The target is a bacterial YvlB N-terminal domain-containing protein.

Target sequence: MNEERMRILKMLEEGKISVEEATQLIEAVEAPRETEITSQGKPKWLKVRVTGGGSEKVNVNLPLSLARVALKFIPQQARGRMEAQGIDIDALLSAVTETKIGKLVEVQDGDEHVEIWIE

Starting binder: DKSGRRYRAILATMQLLSAIGRLAAEEGGPRGRRLARAMDNLIDRFERRDDDDEDEILREFSRIANEATEILERQ

In silico complex, binder last:
Amino acid sequence: MNEERMRILKMLEEGKISVEEATQLIEAVEAPRETEITSQGKPKWLKVRVTGGGSEKVNVNLPLSLARVALKFIPQQARGRMEAQGIDIDALLSAVTETKIGKLVEVQDGDEHVEIWIE
Amino acid sequence: DKSGRRYRAILATMQLLSAIGRLAAEEGGPRGRRLARAMDNLIDRFERRDDDDEDEILREFSRIANEATEILERQ
């Protein structure tokens, strides 16, 4: 059973998302072919790391299949804020969907470093 | 001057990760709902800044994001 698909269908049933939204999300979740068969059958990860002042402040490891669901479930209000701040959500989603190994976001500011990448 | 680039990157990261909390709230019962609210509160505190310890806010957010992820992986 695809747990992500069941999550999406439940949200549709509860009226939290539209049929069009559910269809897009199911397509994104059910097209993980490259993710599941890329390097040696191991799942890929979306990794988030924020460091600064010689310490690690954020370290989150998210399975790529879950990241795909999360990116699609960002509320429209939050998407608007992120896009207003110059974050290209569509580009991020494309990289996650296509399993583009490597850094997606890197900001270095003195000894402070923000990184988001797929490995 | 950072021109807010670091600030915007961190805030966008927190907003992205808060979607994990929203999923956990849908599937993780009262615990998932509590984590989602805590993440929203930490984002609000981060936006207010100056009097709050930014490092403490970020470390707690990271811990909560990882806990929410674990709830979802076990479902």

All structures and binding outcomes here are computed predictions, not measurements.

The first mutant changes binder alanine 12 to isoleucine, leucine 16 to isoleucine, leucine 23 to valine and glutamine 75 to aspartate, and ends up with worse predicted binding than the starting baseline. Ile12 reaches more of the target, while Ile16 trades target Leu71 for Met82. Val23 still meets target Val69, Ala70 and Phe73, and Asp75 has no lasting partner. The β-branched replacements may suit the first helix poorly, though none is tested alone.

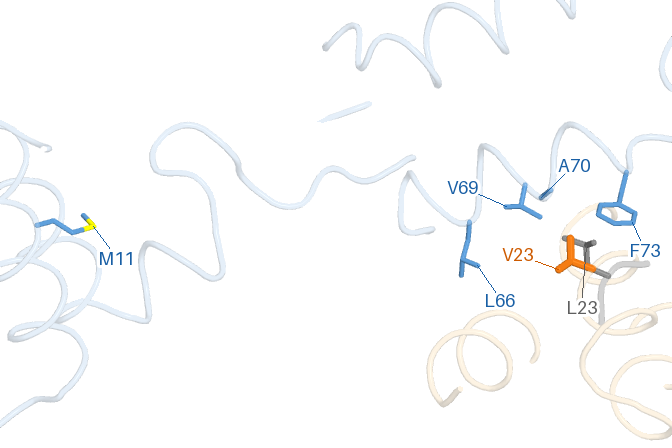
Leucine 23 to valine beside target Val69, Ala70 and Phe73, with the old side chain gray, the new one orange and target residues blue. In every panel, a dashed line is a polar contact in that particular model; the discussion ignores those that don't recur across predictions.

Changing lysine 2 to histidine, arginine 5 to lysine, arginine 8 to glutamine and leucine 17 to alanine impairs predicted binding. Binder Leu17 rests on Val48 and Val60 in the target's strands, and alanine gives up that hydrophobic contact, a plausible cost. Gln8 lacks arginine's hydrogen bond to the backbone of target Gln85, and Lys5 only grazes target Val107. Position 2 stays uninvolved.

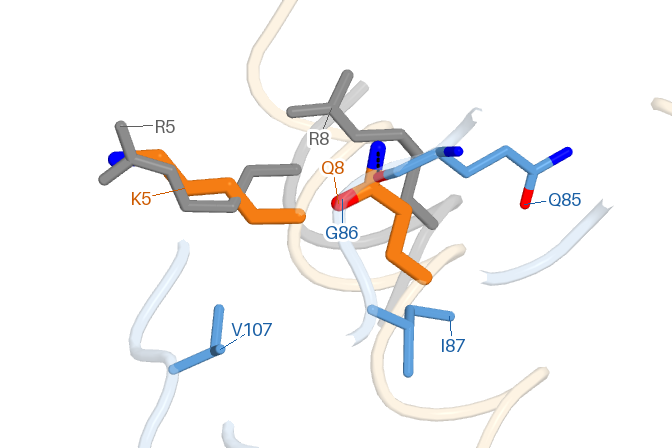
Arginine 8 to glutamine and arginine 5 to lysine, near target Gln85, Ile87 and Val107.

With glutamine 15 to aspartate and arginine 22 to asparagine, the binder is predicted to grip the target better. Gln15 lies against target Met82, whereas Asp15 meets target Ala78 and forms a salt bridge with Arg81. Position 22 moves from target Pro75 to Phe73, where the asparagine amide hydrogen-bonds to the backbone. Either new polar pairing could explain the gain, and both edits enter the baseline.

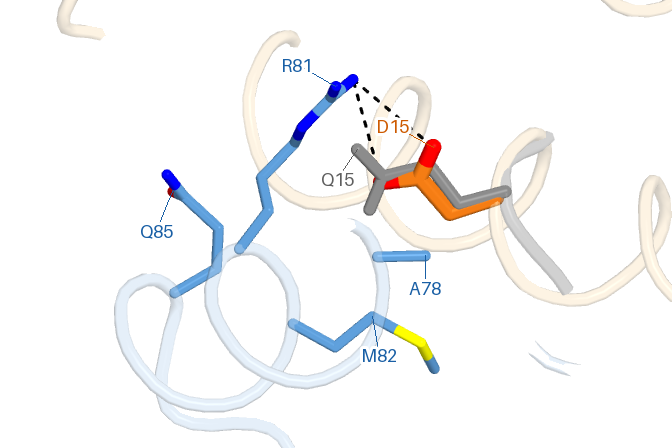
Glutamine 15 to aspartate, with target Ala78, Arg81, Met82 and Gln85.

As for arginine 5 to tryptophan, asparagine 22 to valine, leucine 58 to isoleucine and asparagine 66 to tryptophan, predicted binding ends up far worse. The mutant cannot be placed reliably on the target, so its contacts are unknown. In the baseline, Asn22 and Asn66 hydrogen-bond to the target backbone at Phe73 and Asn59. Losing those amides could hurt, as could the bulk of tryptophan.

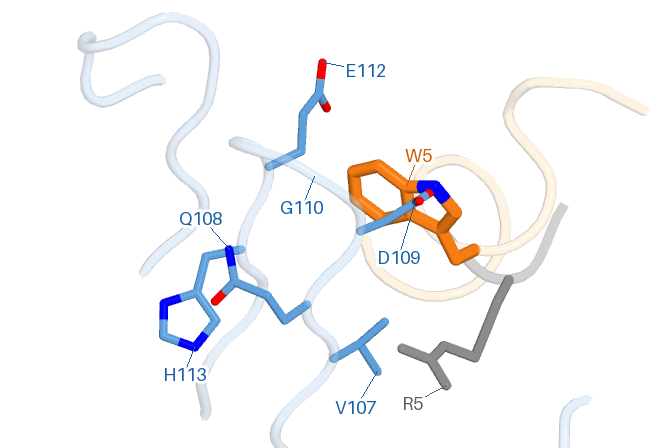
Arginine 5 to tryptophan, overlaid on the baseline pose near target Val107, Asp109 and Glu112.

The pairing of leucine 16 to glutamine with serine 62 to histidine is worth a look, because it severely impairs predicted binding. No dependable complex emerges. Baseline Leu16 sits among target Ile74, Met82 and Leu92, an oily setting that probably disfavors a polar amide. Histidine may also be too large where Ser62 tucks against target Val58 and bonds to the Asn59 backbone.

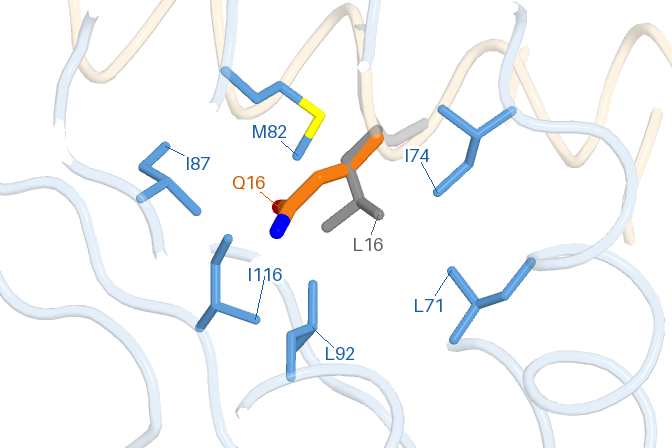
Leucine 16 to glutamine, overlaid on the baseline pose among target Leu71, Ile74, Met82 and Leu92.

With arginine 6 to isoleucine and aspartate 40 to leucine, the modelled grip improves. Binder Arg6 forms a salt bridge with target Glu112 but also sits near the positive target Lys57. Ile6 removes that like-charge pairing and lies across target Val107, Asp109, Glu112, His113 and Val114. Position 40 has no stable target contact in either form, making Ile6 the likelier cause, though it is not isolated. Both edits are kept.

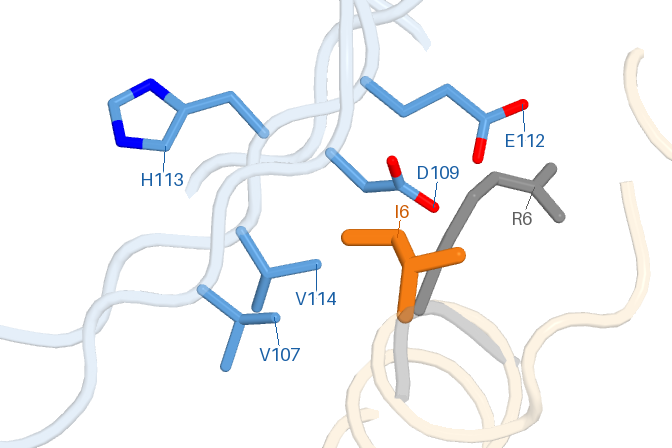
Arginine 6 to isoleucine near target Val107, Glu112 and Val114, with the old binder overlaid on the new pose.

After alanine 12 to leucine and leucine 16 to isoleucine, the binder is expected to bind about as well as before. Leu12 extends from target Met82 to Ile87 and Val105, while Ile16 keeps target Met82 and Leu92 but loses Ile74. A gain and a loss may cancel, or both may be small. The baseline stays.

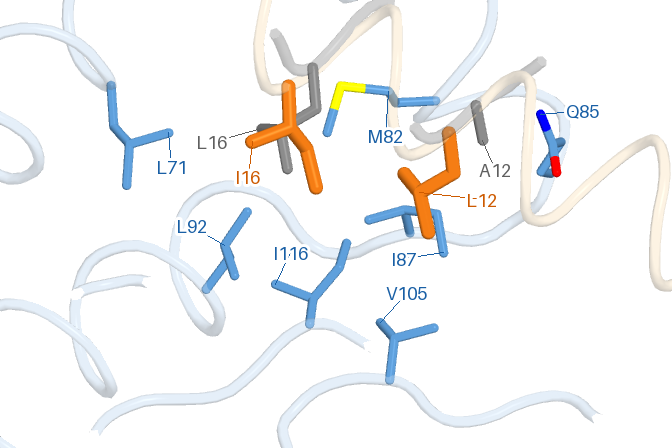
Leucine 16 to isoleucine and alanine 12 to leucine, with target Met82, Ile87, Leu92 and Val105.

Combining arginine 8 to lysine, alanine 19 to valine, aspartate 55 to tyrosine and asparagine 66 to phenylalanine weakens predicted binding. Tyr55 hydrogen-bonds to target Glu112 and the Gly53 backbone, but gives up the salt bridge to Lys57. Phe66 loses asparagine's hold on target Asn59 and Val60. Lys8 stays on target Gln85, while Val19 swaps target Phe73 for Ala70, and binder Asn22 loses its bond to that phenylalanine. The new contacts apparently do not repay these losses.

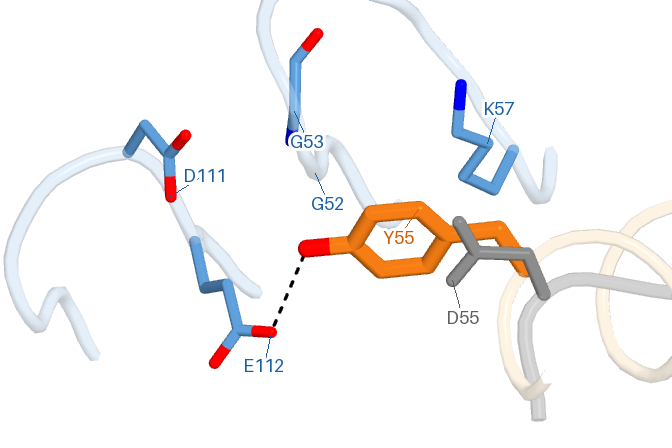
Aspartate 55 to tyrosine, with target Gly52, Gly53, Lys57 and Glu112.

With asparagine 22 to phenylalanine and serine 62 to asparagine, the predicted grip is about the same. Phe22 leans on target Pro75 instead of bonding to Phe73, which suggests that bond is dispensable. Asn62 preserves serine's contact with target Val58 and its hydrogen bond to the Asn59 backbone, so another compact polar residue seems tolerated. Neither edit is kept.

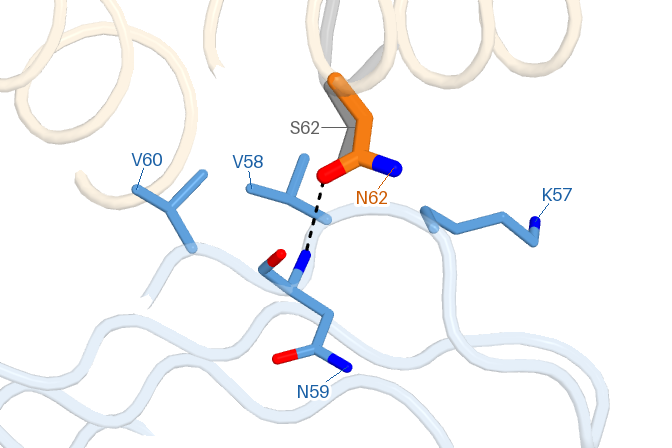
Serine 62 to asparagine, along target Lys57, Val58, Asn59 and Val60.

As for leucine 58 to aspartate, serine 62 to glutamate, alanine 65 to valine and threonine 69 to methionine, computed binding ends up far worse. The mutant's placement is too uncertain to read. In the baseline, this face of the third helix follows target Val58, Val60 and Leu62. Putting charges and larger side chains against that hydrophobic strand probably spoils the fit.

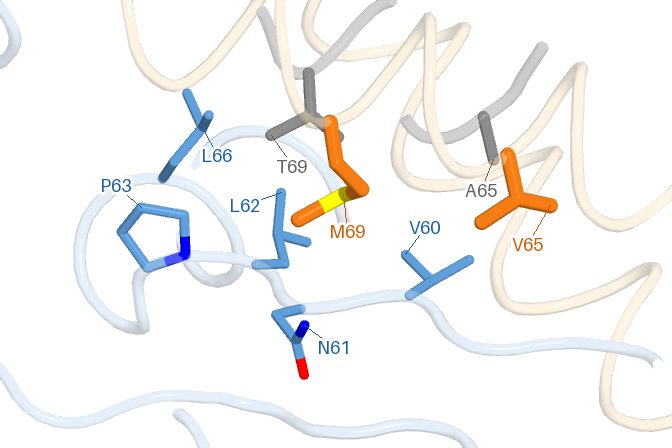
Threonine 69 to methionine and alanine 65 to valine, overlaid on the baseline pose near target Val60 and Leu62.

The mutant with leucine 16 to tryptophan and asparagine 66 to leucine deserves a look, because it sharply impairs predicted binding. Trp16 reaches target Leu46, Val48 and Leu71 and hydrogen-bonds to the Ala70 backbone. Yet binder Asn22 loses its bond to target Phe73, and Leu66 only brushes the strand that asparagine bonds to. The large ring may displace its neighbors, or the loss at position 66 may dominate.

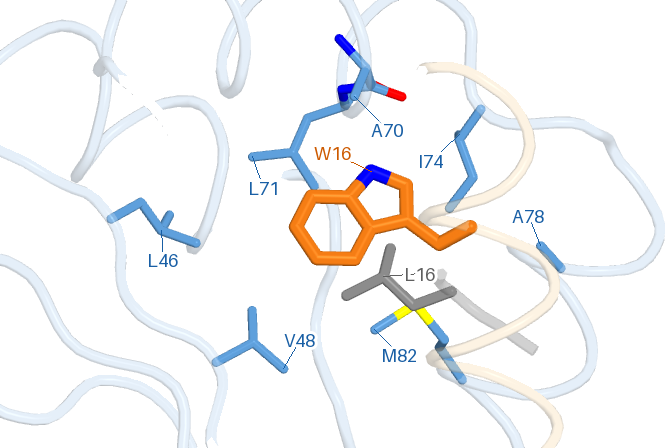
Leucine 16 to tryptophan, among target Leu46, Val48, Ala70, Leu71 and Met82.

With glycine 4 to serine, isoleucine 10 to valine, aspartate 15 to phenylalanine and glutamate 27 to leucine, the binder is modelled to grip less well. Phe15 and Leu27 add nonpolar contacts but forfeit salt bridges to target Arg81 and Arg7, respectively. The shorter Val10 hardly reaches target Val50, and Ser4 only skims target Asp109. These target arginines may prefer acidic partners at those positions, though looser packing at position 10 could contribute.

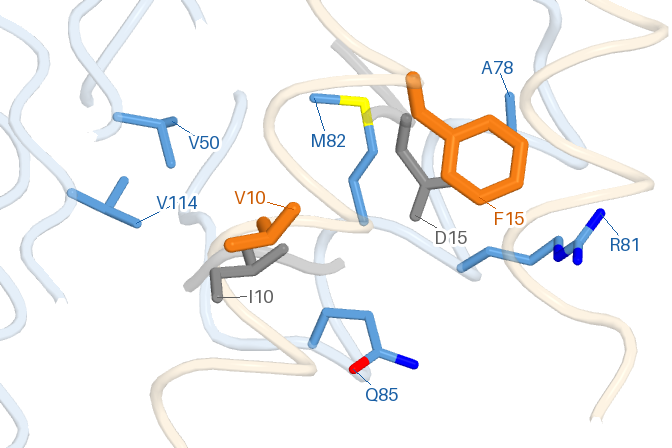
Aspartate 15 to phenylalanine and isoleucine 10 to valine, with target Val50, Arg81, Met82 and Val114.

After isoleucine 6 to leucine, isoleucine 10 to phenylalanine, alanine 12 to tyrosine and arginine 59 to glutamate, predicted binding ends up far worse. Leu6 loses target His113 and Val114, while Phe10 picks up that valine and Tyr12 spreads to target Ile87, Val105 and Ile116. Glu59 stays by target Lys57 but drops a hydrogen bond to Ser55. Aromatic crowding is possible, but the contacts do not explain so large a decline.

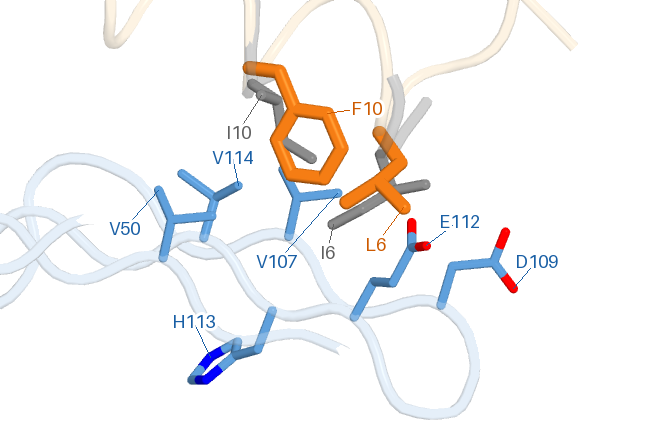
Isoleucine 6 to leucine and isoleucine 10 to phenylalanine, with target Val50, Val107, Glu112 and Val114.

Changing isoleucine 6 to phenylalanine and serine 62 to methionine greatly impairs computed binding. Phe6 shifts from target Val107 and Asp109 toward Val50. Met62 touches target Val58 and Val60 but lacks serine's hydrogen bond to Asn59. Binder Leu17, Leu58 and Ala65 also lose contacts with the strands, suggesting that the larger residues wedge the helices away.

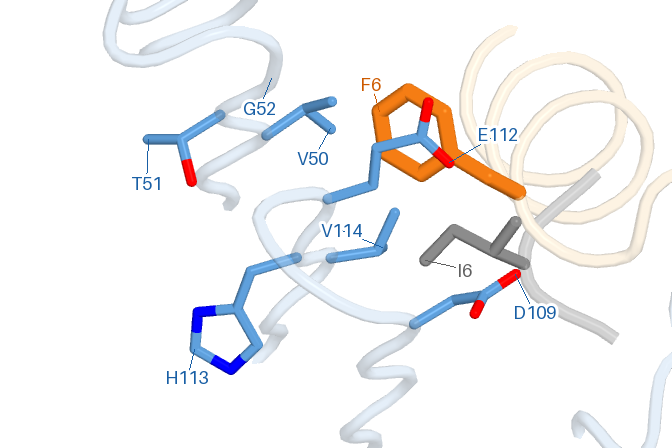
Isoleucine 6 to phenylalanine, with target Val50, Glu112, His113 and Val114.

With glutamate 26 to histidine, glutamate 47 to arginine, alanine 65 to leucine and leucine 72 to proline, the predicted grip is far worse. There is no trustworthy bound arrangement to inspect. Baseline Glu26 and Glu47 form salt bridges with target Lys16 and Arg81, which their replacements are ill suited to keep. Leucine may crowd target Val60, and proline may disrupt the third helix where it meets target Leu66.

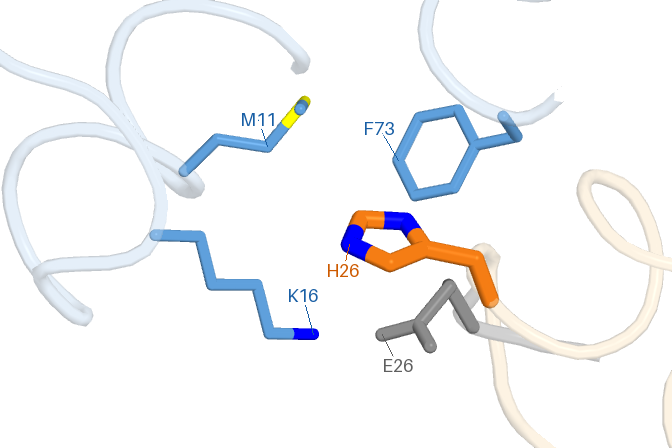
Glutamate 26 to histidine, overlaid on the baseline pose near target Met11, Lys16 and Phe73.

As for leucine 58 to tyrosine and leucine 72 to lysine, the binder is expected to bind far worse. Its position on the target is again unresolved. Baseline Leu58 lies against target Lys57 and Val58, and Leu72 against target Leu66. These leucines may anchor opposite ends of the third helix, a job a bulky ring or a charged side chain could do poorly.

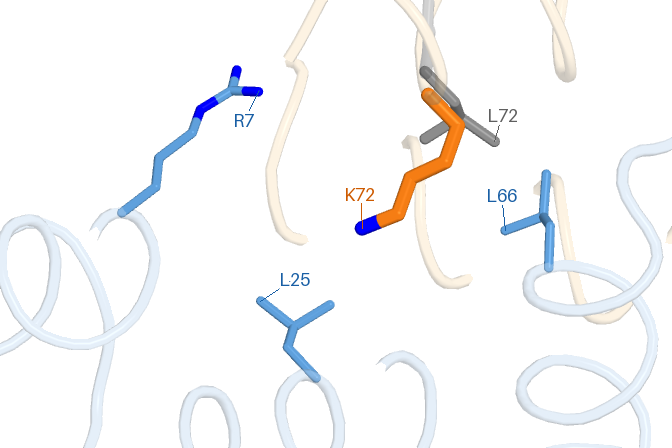
Leucine 72 to lysine, with target Arg7, Leu25 and Leu66.

The combination of alanine 12 to leucine, alanine 19 to glycine, isoleucine 20 to valine and glutamate 47 to methionine is worth a look, because it improves predicted binding. Leu12 again spans target Met82, Ile87 and Val105. Gly19 makes only glancing contact, Val20 keeps target Leu62, and Met47 rests against target Arg81 in place of a salt bridge. Binder Thr13 now meets target Val48 and Ile116, and binder Ser18 meets target Pro75. The smaller residues at 19 and 20 may let the helix settle differently. Leu12 brings no net gain alongside Ile16, so it cannot simply take the credit. All these edits are kept.

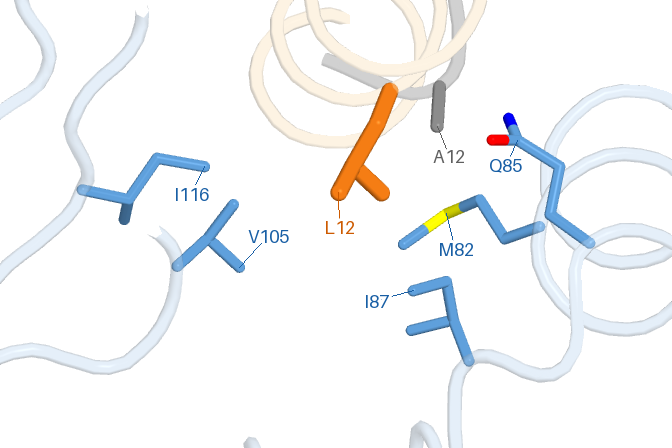
Alanine 12 to leucine, with target Met82, Ile87, Val105 and Ile116.

That mutant is the best design overall, with far better predicted binding than the start. It carries Ile6, Leu12, Asp15, Gly19, Val20, Asn22, Leu40 and Met47.

Final binder: DKSGRIYRAILLTMDLLSGVGNLAAEEGGPRGRRLARAMLNLIDRFMRRDDDDEDEILREFSRIANEATEILERQ

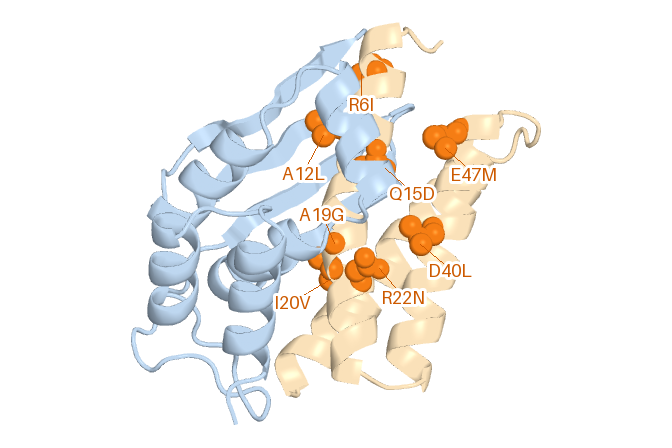
The final complex, with the target pale blue, the binder pale orange and side chains that differ from the start as orange spheres.

The predictions favor a binder whose first and third helices cover the target's hydrophobic surface with moderately sized aliphatic side chains. Because every mutant combines edits, preferences at single positions remain inferences. On the first helix, the favored pattern puts Ile6 by target Val107, Ile10 on target Val50, Leu16 among the target's helices and Leu17 on target Val48 and Val60. Leucine fits at binder position 12, accompanied by small residues at 19 and 20. Acidic residues at 15 and 27 pair with target Arg81 and Arg7, while binder Asn22 offers a backbone hydrogen bond that appears replaceable.

On the third helix, the predictions favor leucines at 58 and 72, aspartate at 55 facing target Lys57, and compact polar residues that bond to the backbone of target Asn59: serine or asparagine at 62 and asparagine at 66. They disfavor mutants with aromatic rings at binder positions 6, 10, 12, 16, 58 or 66, long or bulky residues at 62, or polar and charged replacements for the interface leucines, even where a larger side chain touches more of the target.